User: How does this 63-residue minibinder sit on its target, the sporulation protein YabP from Oscillospiraceae?

Target: MNENNIQTKPHNVIIDNRRKMELTGVRDVSGFDEQTVSLITEMGGLVIKGTGLHITRLSLDTGDVTVEGNVNAMQYTTAGTPSKGIVSKLFR

Starting design: GKPLSPSQREMIRNVARELLEKRGKMSEKEFERLKARAIRILSRALGVSYREMERMVEAELAQ

Modelled complex:
């Protein structure tokens, strides 16, 4: 990624003790409650599952997000694109 | 409809705080565009209409 894709904003995830997640390359927040945080990232949709989740930092100009709580799972999806019908067509 | 949870209201306050930190560091046109994007993201994330979210964000910015 770093060597051949300099136009893509990097997406990194750092998880501290399953209590804090620091994410980069976040374009949008598509849903949020205390058990689920749904993000749209440069590398696709990302769902974070847990308990007591809350967003403590959301920097919209840099795409940085901090989530705190008890992190149980994270899963990448393709549902983070602007339109679900268009994803299939665009990714031929 | 649904009342926002404490965590959801905290998210709105945190976004407003981020906006306030940037207000003096960019042009007013750039700030208004950033604010509009923030409102759209929050509206989608929390299931609240754009107009209602705009009012909530504006209220937070005024404090």
């Amino acid at each position: 990624m770093n060597e051949n894709n300099i136009q893509t904003k990097p997406h990194n995830v750092i998880i501290d003790n399953r209590r804090k997640m620091e994410l980069t390359g976040v374009r949008d927040v598509s849903g949020f409650d205390e058990q689920t945080v749904s993000l749209i990232t440069e590398m696709g949709g990302l769902v974070i599952k847990g308990t007591g989740l809350h967003i403590t930092r959301l920097s919209l100009d840099t795409g940085d997000v901090t989530v705190e709580g008890n992190v149980n799972a994270m899963q990448y999806t393709t549902a983070g694109t602007p339109s679900k019908g268009i994803v299939s067509k665009l990714f031929r | 409809g649904k009342p926002l949870s404490p965590s959801q209201r905290e998210m709105i306050r945190n976004v407003a705080r981020e906006l306030l930190e940037k207000r003096g560091k960019m042009s007013e046109k750039e700030f208004e565009r950033l604010k509009a994007r923030a409102i759209r993201i929050l509206s989608r994330a929390l299931g609240v209409s754009y107009r209602e979210m705009e009012r909530m964000v504006e209220a937070e910015l005024a404090q």

Reply: It has no reliably predicted position on the target. All structures and binding outcomes here are computed rather than measured. Each round mutates the incumbent, the best design so far, and only improvements carry forward.

User: Is the I41A variant going to bind the target worse?

Reply: Yes, it is predicted to bind worse, so I41 stays. Alanine removes hydrophobic bulk from the binder's second helix, but neither design is placed reliably enough for contacts to explain the result.

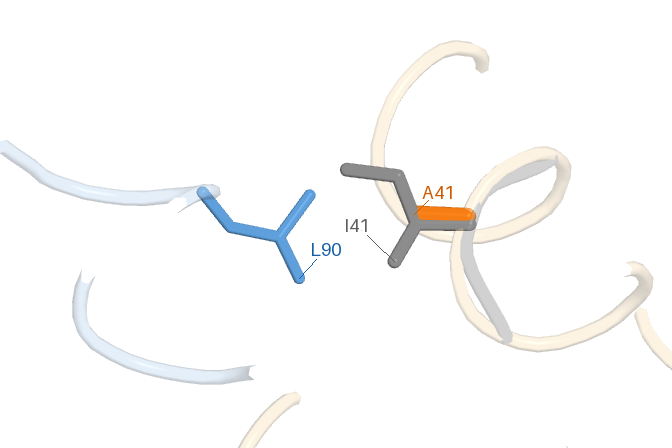
I41A with target L90, the old binder overlaid on the new pose, showing the old side chain in gray, the new in orange and the target in blue. The close-ups each come from a single predicted structure, whose polar contacts are dashed; the description keeps to bonds found in a majority of the models.

User: Is M11F a neutral change as far as binding goes?

Reply: No, it is predicted to be beneficial and becomes the incumbent. The binder now has a defined position, with F11 in its first helix resting against target F32, I55 and L58. A rigid aromatic ring probably fills this hydrophobic patch better than flexible methionine.

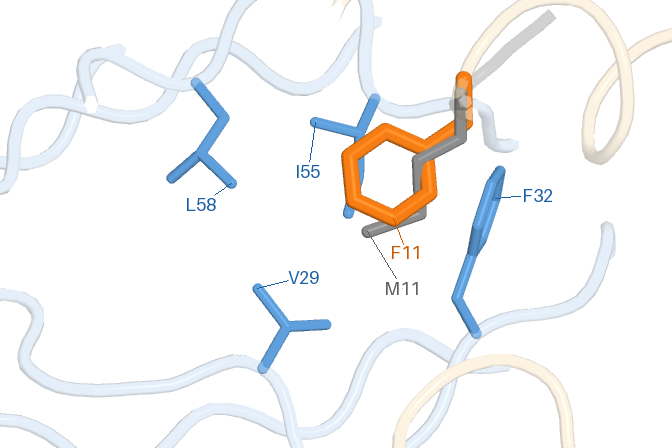
M11F with target V29, F32, I55 and L58.

User: Suppose N14V and G47R are introduced together. What happens to binding?

Reply: It is predicted to improve, and both carry forward. In the first helix, N14's hydrogen bond to the backbone of target T56 gives way to V14 packing against target T56 and R57. Loop position 47 makes no lasting contact before or after, while binder S5 gains a hydrogen bond to target E34. Valine may suit this strand surface, but neither mutation is tested alone.

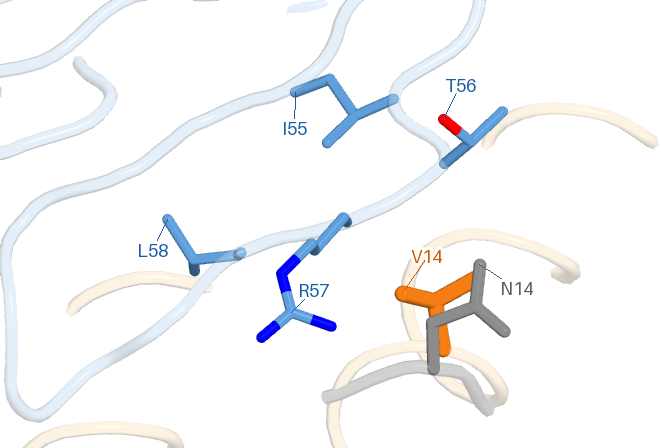
N14V with target I55, T56, R57 and L58.

User: Is S7E an improvement over the incumbent?

Reply: No, it is a large predicted step backward. S7, early in the first helix, touches and hydrogen-bonds to target E34. Glutamate puts a negative charge beside that acid, and they probably repel. Binder E18 gains contact with target L58, but S5 loses its bond to target E34, and binder Q8 loses both its packing and its backbone hydrogen bond with target F32.

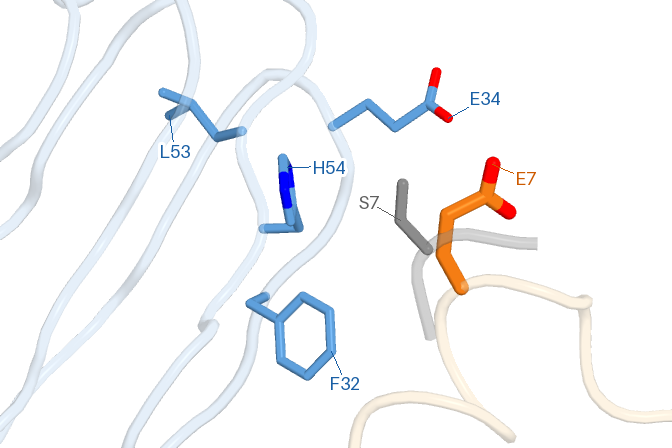
S7E with target F32, E34, L53 and H54.

User: Is S7D going to bind worse?

Reply: Yes, far worse in the prediction. The serine's bond to target E34 is gone, and the binder can no longer be placed reliably. Both acids fare badly, which suggests that charge matters more than length.

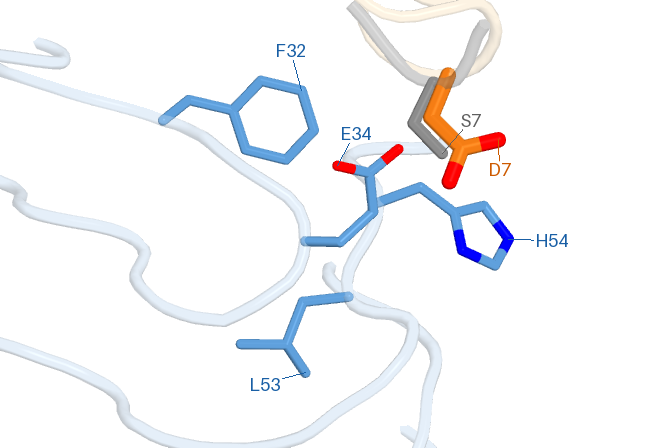
S7D overlaid on the earlier pose, with target F32, E34, L53 and H54.

User: Is V14K with V15I a neutral change?

Reply: No, it is predicted to be strongly detrimental. In the incumbent's first helix, V14 lies against target T56 and R57, and V15 against target L58. The variant has no dependable pose. Lysine might repel target R57, or isoleucine might crowd target L58, but this round cannot separate the two.

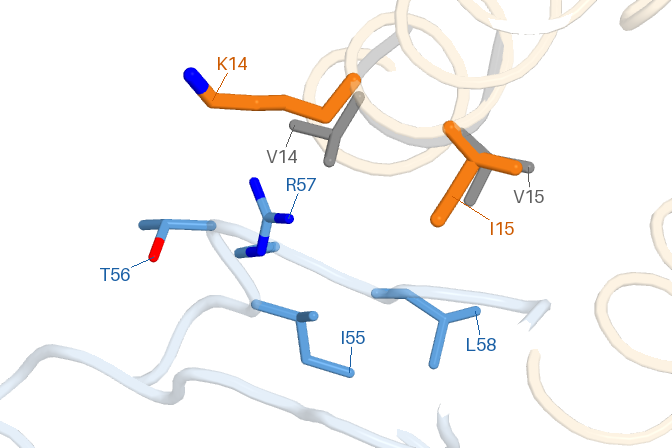
V14K and V15I overlaid on the earlier pose, with target I55, T56, R57 and L58.

User: Suppose F11Y is introduced. What happens?

Reply: Predicted binding weakens sharply. F11 nestles among target F32, I55 and L58, whereas the tyrosine variant finds no settled position. The added hydroxyl probably enters a nonpolar space, where it would shed water without gaining a hydrogen-bond partner.

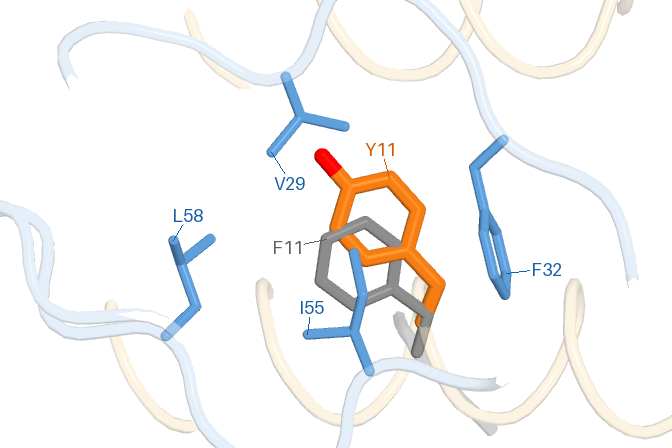
F11Y with target V29, F32, I55 and L58.

User: Does L46M improve on the incumbent?

Reply: No, it is a big step backward in modelled binding. L46 in the second helix leans on target F32. Methionine does not maintain that contact, and binder S5's bond to target E34 also disappears. Leucine's branched shape may matter as well as its hydrophobicity.

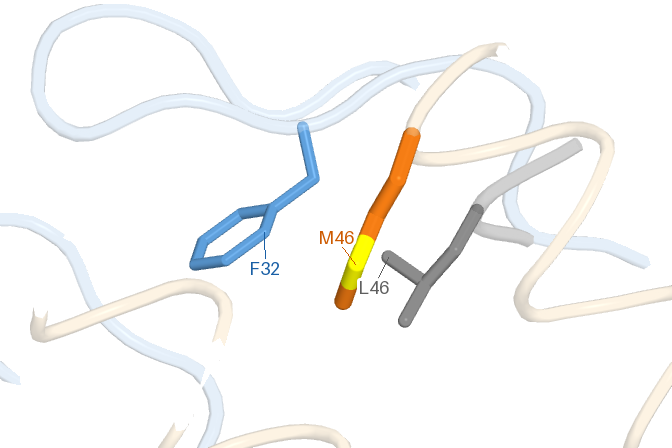
L46M with target F32.

User: Is the L19F variant going to bind worse?

Reply: Yes, it is predicted to be far worse. L19 in the first helix touches target L60, but with phenylalanine the binder shifts and F19 meets target L90 and F91. Binder F11, V15 and E18 pick up target V87, L90 and F91, respectively, while contacts with target F32, L58 and D61 are lost. The larger ring may not fit the original site.

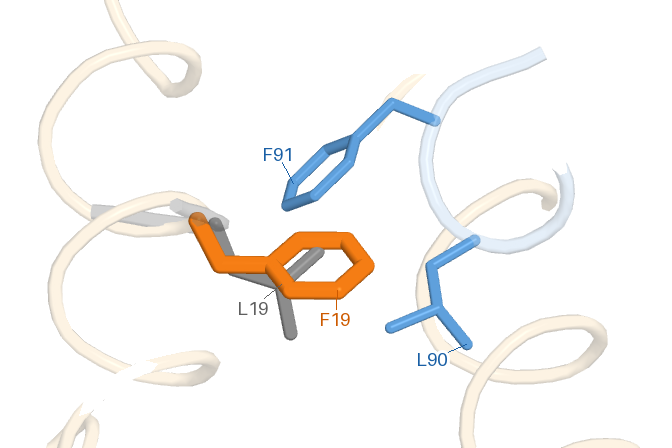
L19F with target L90 and F91, the old binder overlaid on the new pose.

User: Is P6D together with L19F neutral?

Reply: No, the pair is computed to be very detrimental. P6, in the first helix, only grazes target E34, and aspartate brings a like charge near it. The binder shifts again, with F19 trading target L60 for F91. Binder S7 gains a bond to the backbone of target L53, but hydrogen bonds to target E34 and F32 break. L19F is already harmful alone, so P6D's share is unclear.

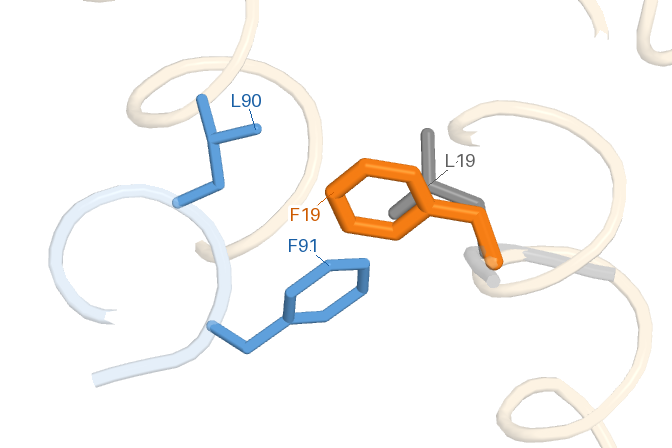
L19F in the double mutant with target L90 and F91, the old binder overlaid on the new pose.

User: Suppose S7H goes in. What happens to binding?

Reply: Little change is predicted, so S7 stays. Histidine gives up serine's bond to target E34 and rests against target H54, while binder S5 also loses its bond to target E34. The new packing may offset those losses without introducing a negative charge.

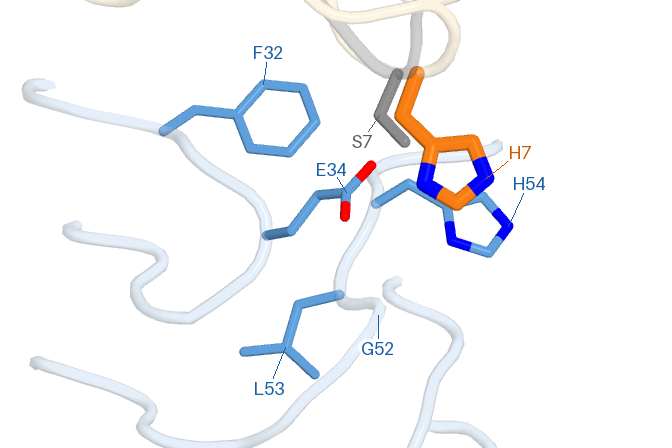
S7H with target F32, E34, G52, L53 and H54.

User: Is S5Y an improvement?

Reply: No, it is a predicted step backward. S5, in the loop before the first helix, hydrogen-bonds to target E34. Tyrosine finds no stable partner, and binder K22 stops packing against target D61. Tyrosine's hydroxyl probably reaches too far to replace serine's.

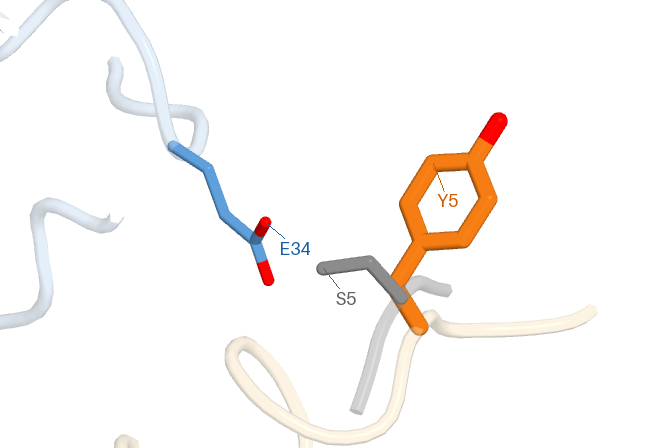
S5Y with target E34.

User: Is S5H going to bind worse?

Reply: Yes, much worse by prediction. The serine that bonds to target E34 is gone, and the pose becomes uncertain. Both rings may be too bulky here, and serine often helps cap a helix, but the contacts do not explain why histidine fares worse than tyrosine.

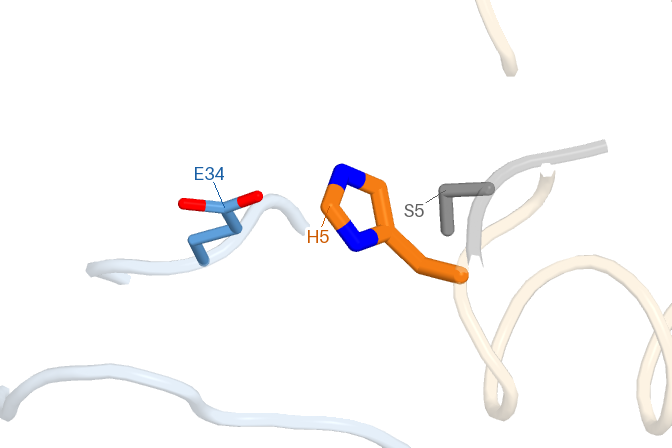
S5H with target E34.

User: Is F11M with L46Q a neutral change?

Reply: No, it is expected to be highly detrimental. M11 keeps target F32 and I55 but lacks phenylalanine's contact with target L58, while Q46 still touches target F32. Binder S5 and S7 lose their bonds to target E34, and Q8 its bond to target F32. This fits the earlier benefit of F11, although polar glutamine may also contribute.

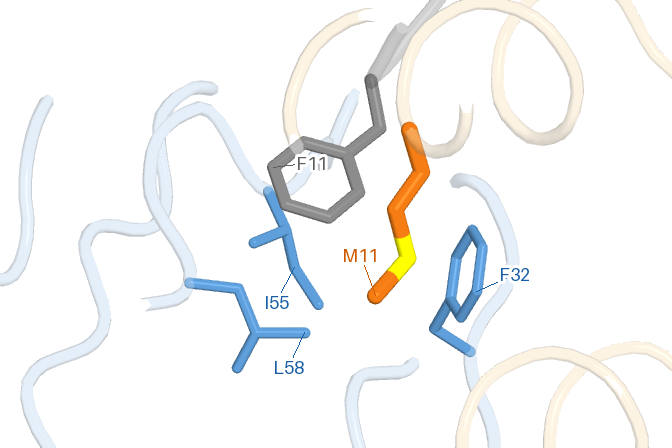
F11M with target F32, I55 and L58.

User: Suppose A38G is introduced. What happens?

Reply: Predicted binding improves greatly, making this the incumbent. A38 in the second helix presses against target L60, which glycine only brushes. Binder L34 now packs against target D61 and I41 against target L58, though K22 loses its packing with target D61. Glycine usually costs helix stability, but removing the methyl group may let this helix settle closer.

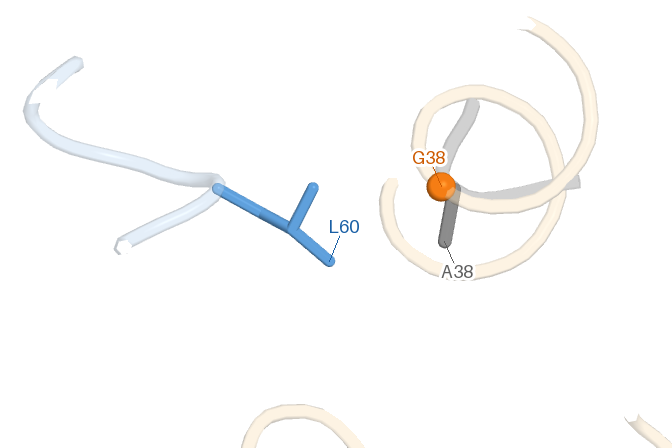
A38G with target L60.

User: Is E18I an improvement over this incumbent?

Reply: No, it is a major predicted setback. E18 in the first helix only skims target L58 and S59, yet isoleucine leaves the binder without a reliable placement. Such light contacts do not explain the loss.

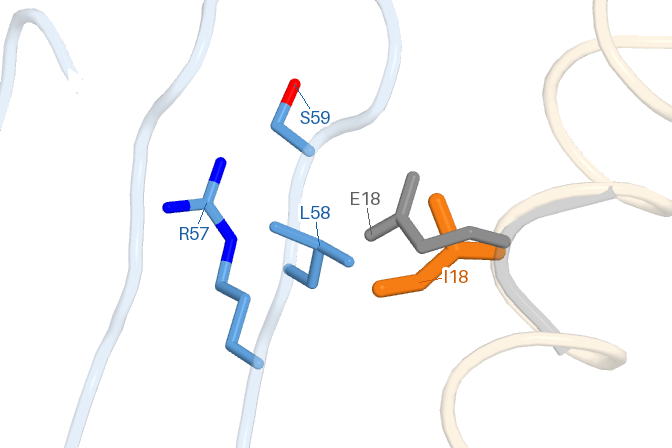
E18I overlaid on the earlier pose, with target R57, L58 and S59.

User: Is F11Y with R44N going to bind worse?

Reply: Yes, it is modelled as far worse, with no clear pose. In the incumbent, F11 contacts target V29, F32, I55 and L58, while R44 in the second helix forms a salt bridge with target D28 and touches target S30. Short, neutral asparagine cannot form that bridge. F11Y alone harms the earlier incumbent, however, so R44N's own cost is unknown.

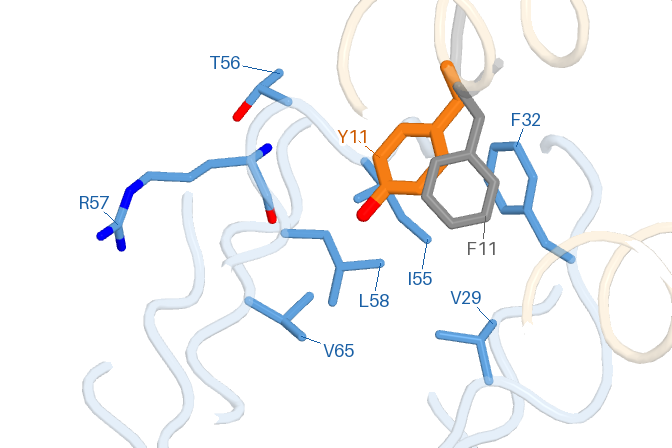
F11Y overlaid on the earlier pose, with target residues including V29, F32, I55 and L58.

User: Is L46R neutral for binding?

Reply: No, it is predicted to be severely detrimental. L46 now touches target F32 only lightly. Arginine makes no persistent contact, and neighbouring binder A45 loses its backbone-to-backbone hydrogen bond with target F32. As with methionine, a longer, flexible side chain may unsettle this end of the helix.

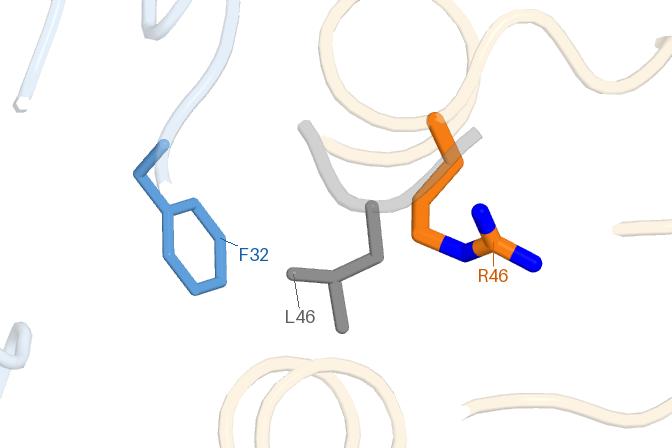
L46R with target F32.

User: Suppose S7A and E21R are introduced together. What happens?

Reply: Binding is expected to weaken greatly, so neither is kept. A7 still touches target F32 but lacks the hydroxyl that bonds to target E34. In the same helix, E21 has no lasting contact and R21 just reaches target S59. Binder V14 gains target L58, but Q8's bond to target F32 goes, as does the packing of L34 with target D61 and A45 with target V29. The missing hydroxyl is a plausible cause, though it is not isolated.

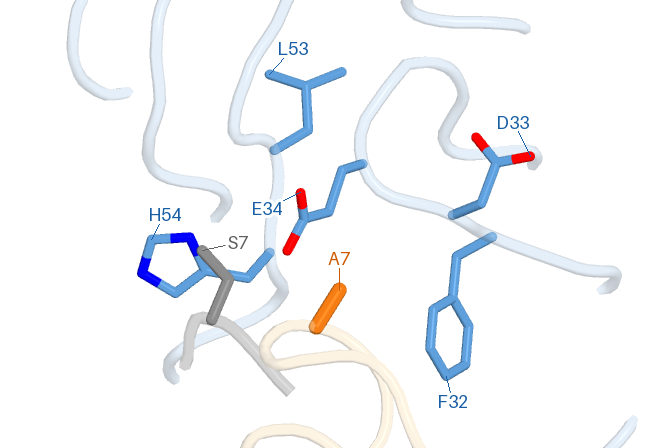
S7A with target F32, D33, E34, L53 and H54.

User: Which design is best overall?

Reply: The one carrying M11F, N14V, A38G and G47R. It has a confidently modelled interface and far better predicted binding than the start.

Final design: GKPLSPSQREFIRVVARELLEKRGKMSEKEFERLKARGIRILSRALRVSYREMERMVEAELAQ

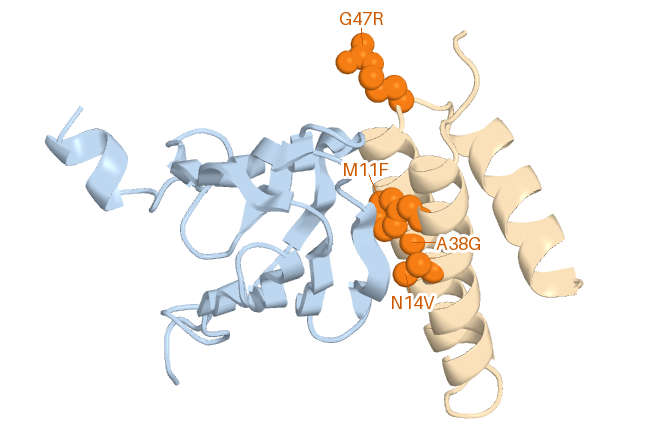
The final complex, with the target pale blue, the binder pale orange and the side chains that differ from the start as orange spheres.

User: What does this target want from a binder?

Reply: The predictions favor two helices that fit closely against its strands. At the center, phenylalanine at binder position 11 covers target V29, F32, I55 and L58. Aliphatic side chains surround it: V14 against target T56 and R57, L19 and L34 against target L60, and I41 against target V29 and L58. Glycine at 38 appears to make room for that fit.

Polar contacts line the edges. Binder S7 hydrogen-bonds to target E34, although histidine is tolerated there, and Q8 and the backbone of A45 bond to the backbone of target F32. Binder R37 bonds to the backbone of target R27, while the positive K22 and R44 pair with target D61 and D28, respectively.

The predictions also favor keeping binder S5, E18 and L46, despite their modest contacts. They disfavor acids at 7, tyrosine or methionine at 11, and bulky rings at 5 or 19.